Study Questions: An Antibody Against the Cell Fate Regulator YlbF

The target is YlbF, a cell fate regulator from Alicyclobacillus, and the binder is an antibody Fv with a heavy chain (HC) and a light chain (LC).

Target sequence: MNPYDHAHALARAMQAWEPYQRAKRAKEAIERDEPTKQMVLDFYRRQYQLEAKRLRGEEPTQEELETLRRLSEIVQLHQDARAYLEADLELQRLWMDIQRIVAEPLEDVRLWSLDDIMREMGRES

Starting binder: VH: EVQLQQSGAELVKPGASVKLSCTASGFTDTDYVMHWVKQRPEQGLEWIGRIFPSDGDTKYDPKFQGKATITADTSSNAAYLQLSSLTSEDTAVYFCARFGSDDDYWGQGTLVTVSS VL: DIVLTQSPASLAVSLGQRATISCRASESFFRFYLLNLHWYQQKPGQPPKLLIYRTSNRASGIPTRFSGSGSRTDFTLTINPVEADDVATYYCQQLFLFVVAFGGGTKLEIK

Co-folded model of the target and the binder:
């Protein structure tokens, strides 16, 4: 049995999956209102910018954290934006579960484990 | 001054339903969110769910799906928790709360006792 | 859904010593979302009281002997030095998208 055939079948199943369809509908709802779309994009951009700083060993400034906090409140209180964030988060959780299942057979042949790598990433302070 | 005032203690029979209330005062914004939290005697805190009173949007912890129904009435600044098909495991103190990013507000708690 | 695992479940500490309570989140997708990890103190017959908000910030009126730290999935509340008034149960809480998880609690006692 070819693993690539199973991977393509998984991809098709994920597209038919209700969490995927919910995320697609939430994305479409945001796209109907340009100000809402830009608000959500700004929120993700700032998250990635601060994550990039953290990976360089830098700390966010208090101004950067406060700006993100305020934007986060606005986004989370907006019904369509909140629905998109919820759908996106659920998809990421489900995808991480699938990745764990797929990665488990490979642990025996690796010099490192996923848990070790995740712990190293979480020890940054 | 912000306050959350809860309805009084309830003594109810198994199989019945009960509806608890929480009235907010001193909040000036229109987008507050009300949470409900359960605490059984000498047990930990369990989040039940929350509601956005402005649009009725609710979300529940899976353990409380089908058990709890959260509603709100913006004209009276009240939120409600209805518990159905009561059993002894529903005997607890129920708190309403508002959780912010840097502050919190809790009601005084309402004791519900389910007794035959 | 995020599961918060606190340890230990109970802790006995001598007056003047350090108490350390751990909270681990089951996952993190948006790393800064876990900056909304809060710590609460609860004494019998009272609602919980906010001690630490967003990982490391002391709430109004909270003494400097309470401190919080951590990142991503691993968080710590430190009480140093422990005083008699600190006998209570402590909970971590995560709040995101107005969905809440609580840790199981840690009962602190003086030995």
């Amino acid at each position: 049995m070819n693993p690539y055939d199973h991977a393509h079948a998984l991809a098709r199943a994920m597209q038919a999956w209700e969490p995927y369809q919910r995320a697609k509908r939430a994305k479409e709802a945001i796209e109907r209102d340009e100000p809402t779309k830009q608000m959500v994009l700004d929120f993700y951009r700032r998250q990635y910018q601060l994550e990039a700083k953290r990976l360089r060993g830098e700390e966010p400034t208090q101004e950067e954290l406060e700006t993100l906090r305020r934007l986060s409140e606005i986004v989370q209180l907006h019904q369509d934006a909140r629905a998109y964030l919820e759908a996106d988060l659920e998809l990421q959780r489900l995808w991480m579960d699938i990745q764990r299942i797929v990665a488990e057979p490979l642990e025996d042949v690796r010099l490192w484990s996923l848990d070790d790598i995740m712990r190293e990433m979480g020890r940054e302070s | 001054e912000v306050q959350l005032q809860q309805s009084g203690a309830e003594l109810v029979k198994p199989g019945a339903s009960v509806k608890l209330s929480c009235t907010a005062s001193g909040f000036t914004d229109t987008d507050y969110v009300m949470h409900w939290v359960k605490q059984r005697p000498e047990q930990g805190l369990e989040w039940i769910g929350r509601i956005f009173p402005s649009d009725g949007d609710t979300k529940y912890d899976p353990k409380f799906q089908g058990k709890a129904t959260i509603t709100a009435d913006t004209s009276s600044n009240a939120a409600y928790l209805q518990l159905s098909s009561l059993t002894s495991e529903d005997t607890a103190v129920y708190f309403c709360a508002r959780f912010g990013s840097d502050d919190d507000y809790w009601g005084q708690g309402t004791l519900v006792t389910v007794s035959s | 859904d995020i599961v918060l695992t606190q340890s230990p479940a109970s802790l006995a500490v001598s007056l003047g010593q350090r108490a350390t309570i751990s909270c681990r989140a089951s996952e993190s997708f948006f790393r800064f979302y876990l900056l909304n990890l809060h710590w609460y103190q609860q004494k019998p017959g009272q609602p919980p009281k906010l001690l630490i908000y967003r990982t490391s910030n002391r709430a109004s009126g909270i003494p400097t002997r309470f401190s919080g730290s951590g990142s991503r999935t691993d968080f710590t509340l430190t009480i140093n030095p422990v005083e008699a008034d600190d006998v209570a149960t402590y909970y971590c809480q995560q709040l995101f998208l107005f969905v809440v998880a609580f840790g199981g609690g840690t009962k602190l006692e003086i030995k």

No lab measurement stands behind what follows: the structures are computed, and each outcome is a call based on how a structure prediction model rates the interface. Binder residues carry HC or LC and are numbered straight along each chain; all others named belong to the target.

Problem 1. LC Phe29 and LC Phe30 sit in the first light-chain loop, CDR-L1. Phe29 packs on the target's Leu89, while Phe30 has no steady contact. Suppose the designers choose LC F29V with LC F30Y. Does the binder hold the target more firmly?

Solution 1. No, about as firmly as before, by prediction, so the starting design remains the incumbent. LC Val29 loses Leu89, and LC Tyr30 only grazes Arg54. Nearby, LC Tyr33 gains packing on Leu50 and a hydrogen bond to Glu51. Those gains may offset the lost aromatic contact.

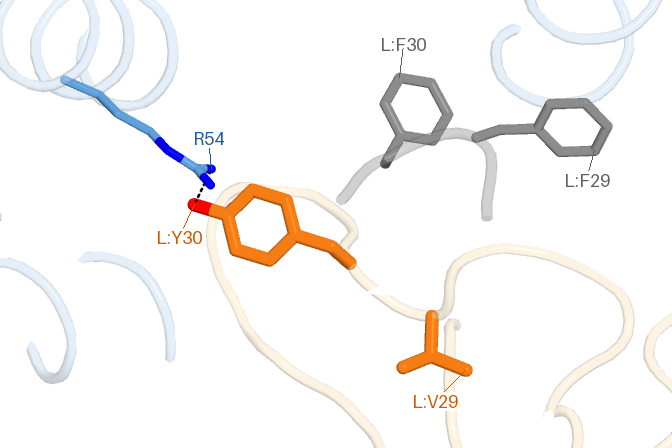
Close-up of LC F29V and F30Y near the target's Arg54, with the old side chains in gray, the new ones in orange and the target in blue; the old binder is laid onto the new pose. Throughout, dashed lines are the polar contacts of just the one model drawn; the discussion ignores those that don't recur across predictions.

Problem 2. Still in CDR-L1, LC Phe32 packs on Gln47, and LC Leu35 has no steady target contact. The swaps are LC F32Y and LC L35D. Is predicted binding diminished in this variant?

Solution 2. No; it is enhanced, and the variant becomes the incumbent. LC Tyr32 still packs on Gln47 and adds a hydrogen bond to Gln92. LC Asp35 touches nothing steadily. Tyrosine keeps the ring and adds a polar group, which plausibly suits this mixed surface, though the trial cannot separate the two swaps.

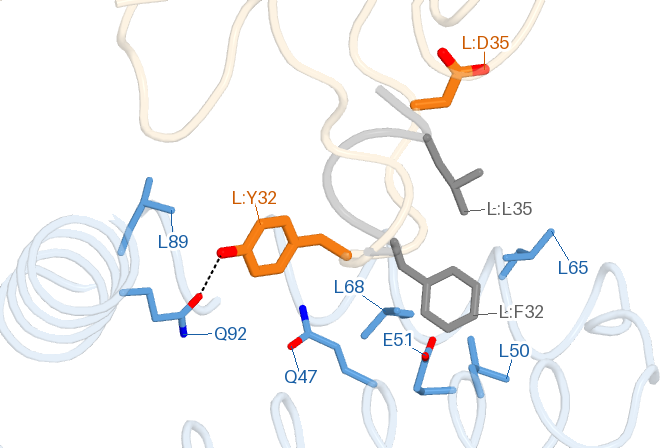
Close-up of LC F32Y and L35D, with the target's Gln47, Leu50, Glu51, Leu65, Leu68, Leu89 and Gln92.

Problem 3. HC Asp29 in CDR-H1 and HC Gly100 in CDR-H3 both lack steady contacts. If the incumbent acquires HC D29I and HC G100K, which way does predicted binding move?

Solution 3. Upward, and both swaps are carried forward. HC Lys100 forms a salt bridge with Glu73, while HC Ile29 still makes no steady contact. HC Ser101 also gains hydrogen bonds to Glu73. Opposite charges offer a likely reason, but the swaps arrive together.

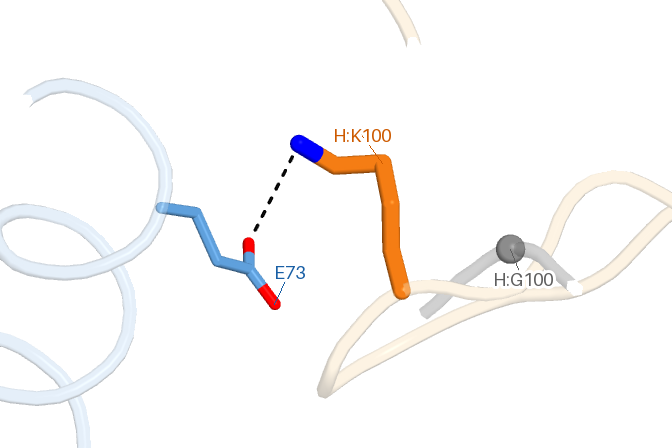
Close-up of HC G100K beside the target's Glu73.

Problem 4. HC Phe52 in CDR-H2 packs on Gln76, Leu77 and Arg82. HC Ser101 hydrogen-bonds to Glu73 through both backbone and side chain. LC Arg31 grazes Glu51 and Met96, and LC Leu97 in CDR-L3 packs on Gln76, Leu85 and Leu89. With HC F52W, HC S101R, LC R31Y and LC L97I, does the binder hold on more firmly?

Solution 4. No, less firmly, the model predicts; the incumbent stays. The whole pose shifts. HC Trp52 keeps its contacts, and LC Tyr31 gains many, including hydrogen bonds to Tyr44 and Asp88. But HC Arg101 turns to Ser72, LC Ile97 loses Leu89, and the bridge from HC Lys100 to Glu73 disappears. Crowding two positive side chains together at HC 100 and 101 may contribute.

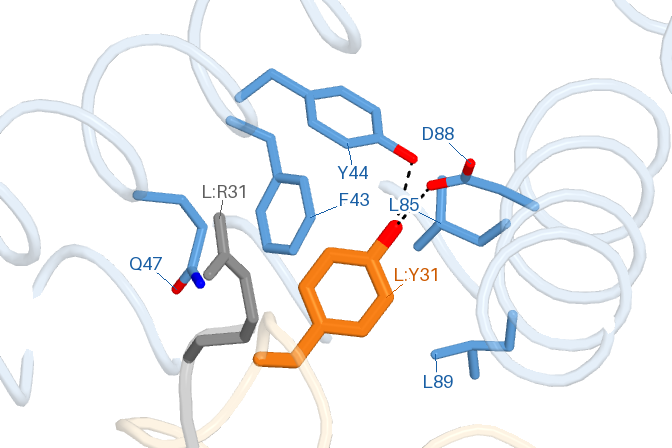
Close-up of LC R31Y with the target's Phe43, Tyr44, Gln47, Leu85, Asp88 and Leu89; the old binder is laid onto the new pose.

Problem 5. HC Tyr32 in CDR-H1 grazes Leu77. LC Tyr33 packs on Leu50, Pro60 and Leu65 and hydrogen-bonds to Glu51. In CDR-L3, LC Phe96 packs on Leu89, and LC Phe98 on Glu73 and Gln76. The swaps are HC Y32N, LC Y33L, LC F96I and LC F98S. Is predicted binding diminished?

Solution 5. No; it is enhanced, and this variant becomes the incumbent. LC Ser98 hydrogen-bonds to Gln76 through backbone and side chain, a sensible polar match. Elsewhere LC Arg54 and LC Asn57 gain hydrogen bonds to Gln62. Yet LC Leu33 loses its steady contacts, LC Ile96 only grazes Leu89, and HC Lys100 loses its bridge to Glu73. The contacts therefore explain the gain only in part.

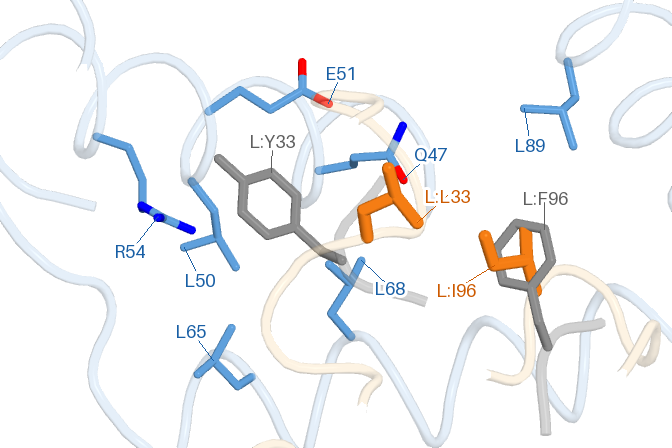
Close-up of LC Y33L and F96I, with the target's Gln47, Leu50, Glu51, Arg54, Leu65, Leu68 and Leu89.

Problem 6. LC Phe29 now packs on Leu89 and Arg93, and LC Leu34 on Leu65. If the incumbent acquires LC F29V and LC L34E, which way does predicted binding move?

Solution 6. Probably nowhere; it stays flat, and the incumbent stands. LC Val29 loses steady contact, while LC Glu34 still packs on Leu65. The bonds from LC Arg54 and LC Asn57 to Gln62 also vanish, but LC Arg31 gains Leu89. Losing the ring at LC 29 seems tolerable here, as in the first trial.

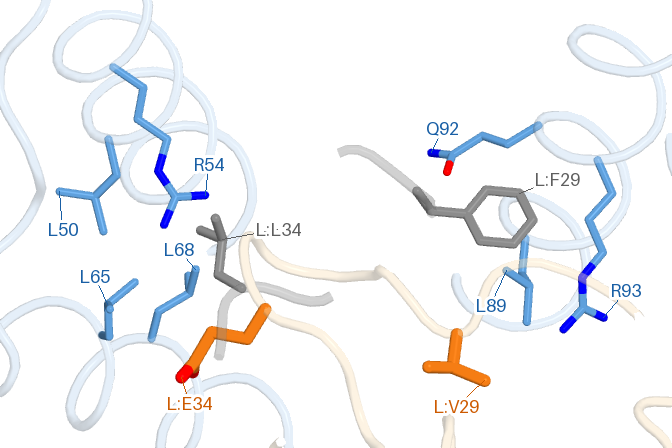
Close-up of LC F29V and L34E, with the target's Leu50, Arg54, Leu65, Leu68, Leu89, Gln92 and Arg93.

Problem 7. HC Phe52 packs on Gln76, Leu77 and Arg82. Beside it in CDR-H2, HC Asp55 packs on Gln79 and bridges to Arg82. LC Phe30 grazes Glu51, and LC Tyr32 packs on Phe43, Gln47 and Leu89. With HC F52W, HC D55T, LC F30H and LC Y32H, is the target held more firmly?

Solution 7. No, far less firmly, by prediction; the incumbent stays. HC Trp52 keeps its contacts, and LC His30 gains Leu89 and Gln92. HC Thr55 keeps only a hydrogen bond to Arg82, and LC His32 moves to Glu51, leaving its three earlier partners. The lost charge pair and lost packing are likely costs, not separable here.

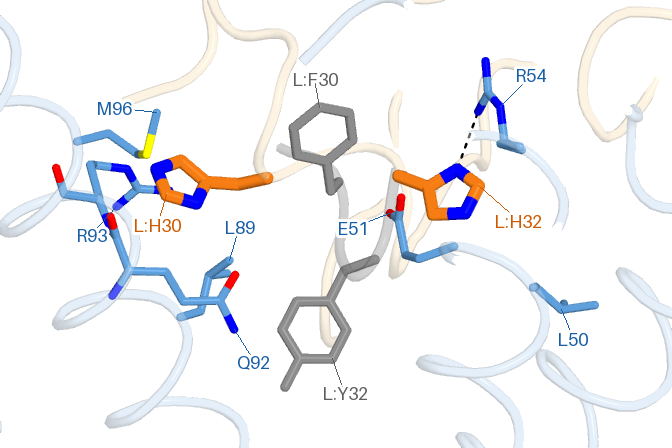
Close-up of LC F30H and Y32H, with the target's Leu50, Glu51, Arg54, Leu89, Gln92, Arg93 and Met96; the old binder is laid onto the new pose.

Problem 8. LC Phe29 packs on Leu89 and Arg93; LC Ser98 holds Gln76 with backbone and side-chain hydrogen bonds. Is predicted binding diminished by LC F29Y with LC S98P?

Solution 8. Yes, greatly diminished, so the incumbent is unchanged. LC Tyr29 keeps its packing and adds a hydrogen bond to Arg93. LC Pro98 packs on Glu86 but loses both bonds to Gln76. Proline has no polar side chain to replace serine's, so position 98 is the likelier source of trouble.

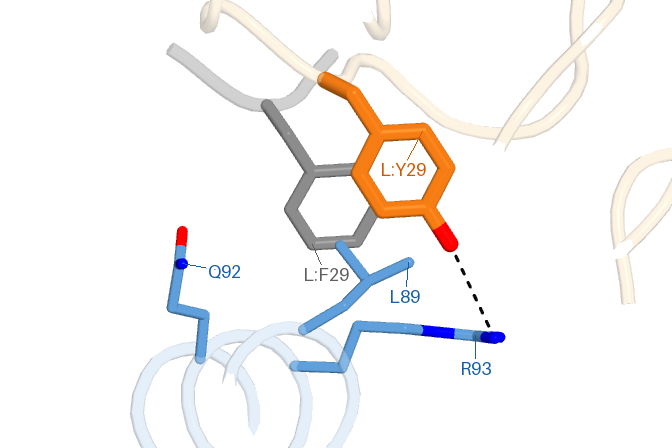
Close-up of LC F29Y with the target's Leu89, Gln92 and Arg93.

Problem 9. LC Phe30 grazes Glu51, and LC Arg31 packs on Gln92. If the incumbent acquires LC F30Y and LC R31L, which way does predicted binding move?

Solution 9. Probably nowhere; it stays flat, and the incumbent stands. LC Tyr30 has no steady contact, and LC Leu31 makes a backbone hydrogen bond to Gln47. Neither original side chain appears essential, and the positive charge at LC 31 seems dispensable.

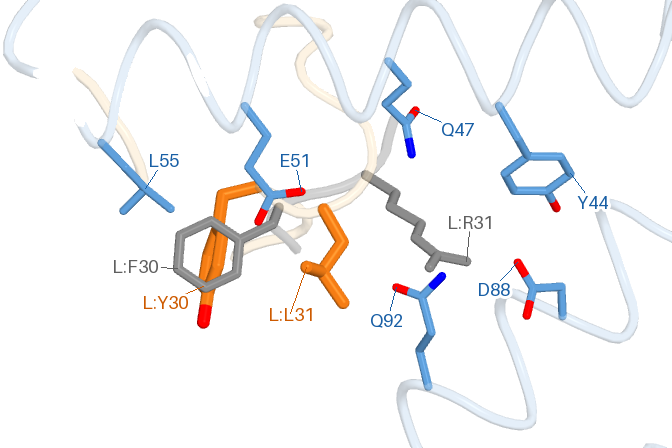
Close-up of LC F30Y and R31L, with the target's Tyr44, Gln47, Glu51, Leu55, Asp88 and Gln92.

Problem 10. HC Asp55 bridges to Arg82. LC Asp35 touches nothing steadily. LC Arg54 in CDR-L2 bridges to Glu66 and hydrogen-bonds to Gln62, and LC Leu97 packs on Gln76, Leu85, Glu86 and Leu89. With HC D55L, LC D35F, LC R54M and LC L97I, does the binder hold on more firmly?

Solution 10. No, far less firmly, the model predicts; the incumbent stays. The pose shifts. LC Phe35 gains packing on Leu50, Glu51, Leu65 and Leu68, and LC Ile97 loses only Gln76. But HC Leu55 and LC Met54 cannot form the salt bridges their predecessors made, a plausible cost that the added greasy contact does not repay.

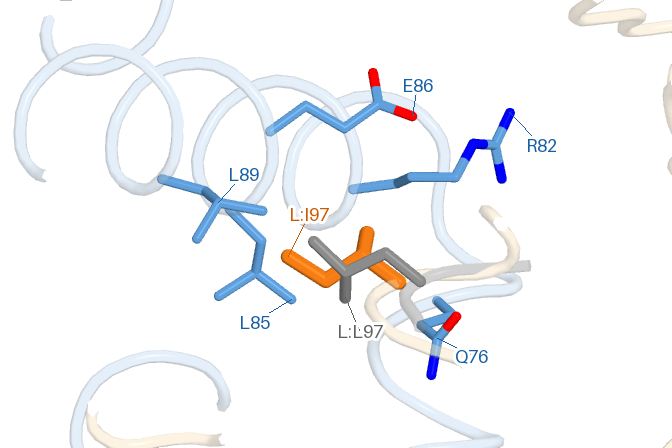
Close-up of LC L97I with the target's Gln76, Arg82, Leu85, Glu86 and Leu89.

Problem 11. HC Arg50 in CDR-H2 bridges to Glu86, HC Ser101 grazes Arg69 and Glu73, LC Asp35 is idle, and LC Leu97 packs as before. Is predicted binding diminished by HC R50K, HC S101Y, LC D35S and LC L97F?

Solution 11. Yes, greatly diminished; the incumbent stays. HC Lys50 keeps the bridge, LC Ser35 grazes Arg69, and HC Tyr101 gains contacts with Arg69, Arg70 and Glu73. LC Phe97 leaves Gln76 and Glu86 for Phe43 and Ser72, and HC Phe52 loses Leu77. The bulkier ring at LC 97 may disturb the fit, but the blame stays shared.

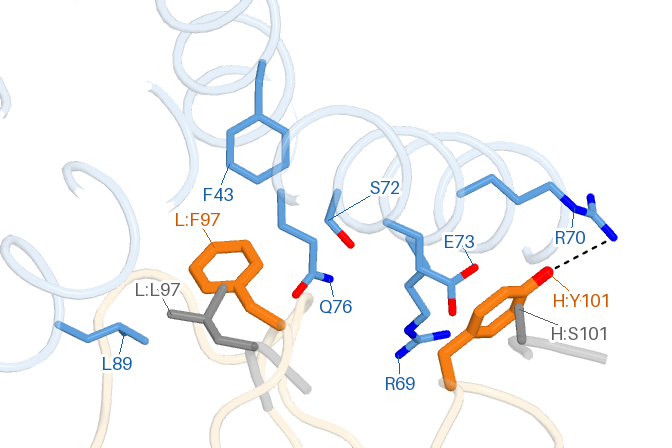
Close-up of HC S101Y and LC L97F, with the target's Phe43, Arg69, Arg70, Ser72, Glu73, Gln76 and Leu89.

Problem 12. HC Phe52 packs on Gln76, Leu77 and Arg82, and LC Arg31 on Gln92. If the incumbent acquires HC F52V and LC R31N, which way does predicted binding move?

Solution 12. Downward, so the incumbent stays. HC Val52 keeps only Arg82, while LC Asn31 hydrogen-bonds to Gln92. Valine's smaller side chain probably covers too little surface.

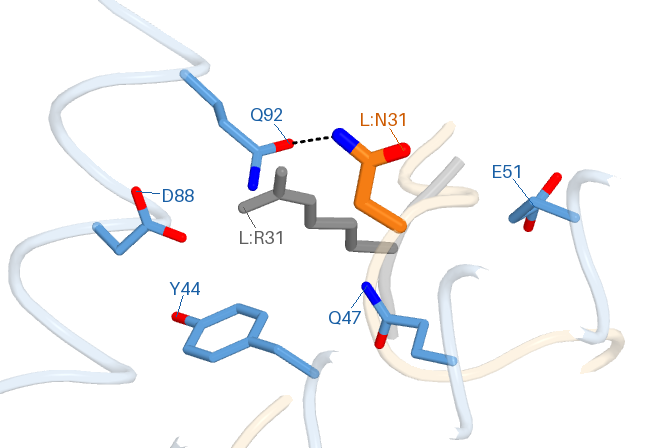
Close-up of LC R31N with the target's Tyr44, Gln47, Glu51, Asp88 and Gln92.

Problem 13. HC Asp55 packs on Gln79 and bridges to Arg82; LC Leu97 packs on Gln76, Leu85, Glu86 and Leu89. With HC D55F and LC L97R, is the target held more firmly?

Solution 13. No, far less firmly, by prediction; the incumbent stays. The model cannot place this variant reliably, so it offers no new contacts to read. Losing the negative charge opposite Arg82 and putting a charged side chain against leucines are both plausible causes.

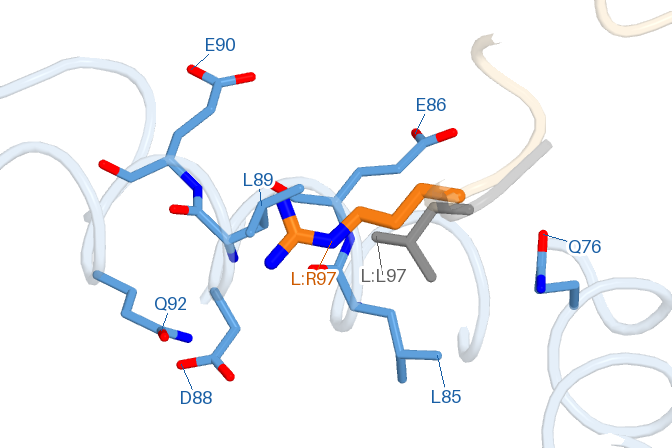
Close-up of LC L97R with the target's Gln76, Leu85, Glu86, Asp88, Leu89, Glu90 and Gln92; the variant is laid onto the earlier design's pose.

Problem 14. HC Phe52 packs on Gln76, Leu77 and Arg82; LC Phe29 packs on Leu89 and Arg93. Is predicted binding diminished by HC F52R with LC F29L?

Solution 14. Yes, greatly diminished, and the incumbent stands. Again the modelled placement is too uncertain to supply contacts. An arginine at HC 52 would bring positive charge towards Arg82, a likely penalty.

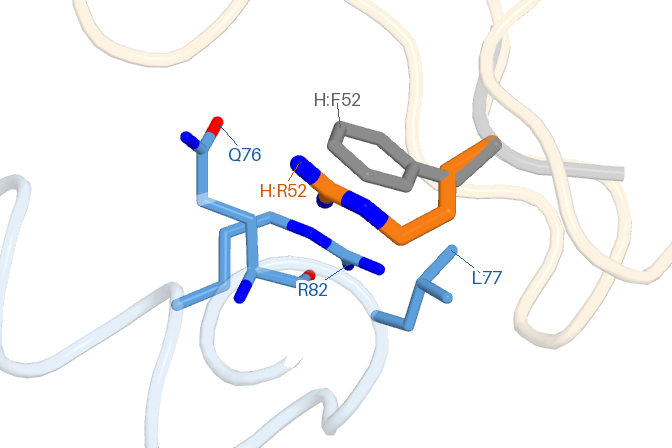
Close-up of HC F52R with the target's Gln76, Leu77 and Arg82; the variant is laid onto the earlier design's pose.

The overall best is the variant from trial 5, which also carries the swaps from trials 2 and 3. It is predicted to bind far better than the starting design.

Final binder: VH: EVQLQQSGAELVKPGASVKLSCTASGFTITDNVMHWVKQRPEQGLEWIGRIFPSDGDTKYDPKFQGKATITADTSSNAAYLQLSSLTSEDTAVYFCARFKSDDDYWGQGTLVTVSS VL: DIVLTQSPASLAVSLGQRATISCRASESFFRYLLDNLHWYQQKPGQPPKLLIYRTSNRASGIPTRFSGSGSRTDFTLTINPVEADDVATYYCQQLILSVVAFGGGTKLEIK

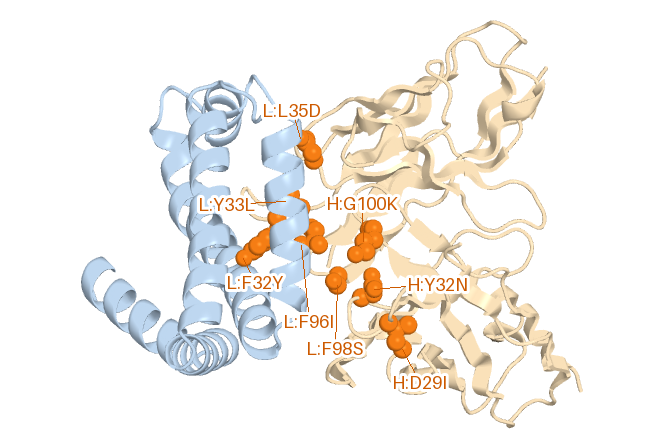
The whole final complex, with the target in pale blue, the binder in pale orange and the side chains that differ from the start as orange spheres.

What does this target want from a binder? The predictions favor matching its charges. HC Asp55 and HC Asp57 face Arg82, HC Arg50 and HC Lys59 face Glu86, and LC Arg54 faces Glu66. Every neutral replacement at HC 55 falls in a far weaker variant, though always alongside other swaps.

Between the charges, the surface favors fitted packing. Phenylalanine serves best at HC 52: valine and arginine appear only in weaker variants, and so does tryptophan, despite keeping the contacts. LC 97 favors leucine; isoleucine, phenylalanine and arginine all come with losses. LC 32 favors tyrosine, which pairs a ring with polarity, and LC 98 favors serine, which can bond to Gln76, over proline.

Other positions are more forgiving. Valine at LC 29 and leucine at LC 31 each appear in variants that hold level. The things to avoid are losing the acid opposite Arg82, adding positive charge beside it, and disturbing the leucine at LC 97. Because swaps come in groups, these remain leanings rather than proofs.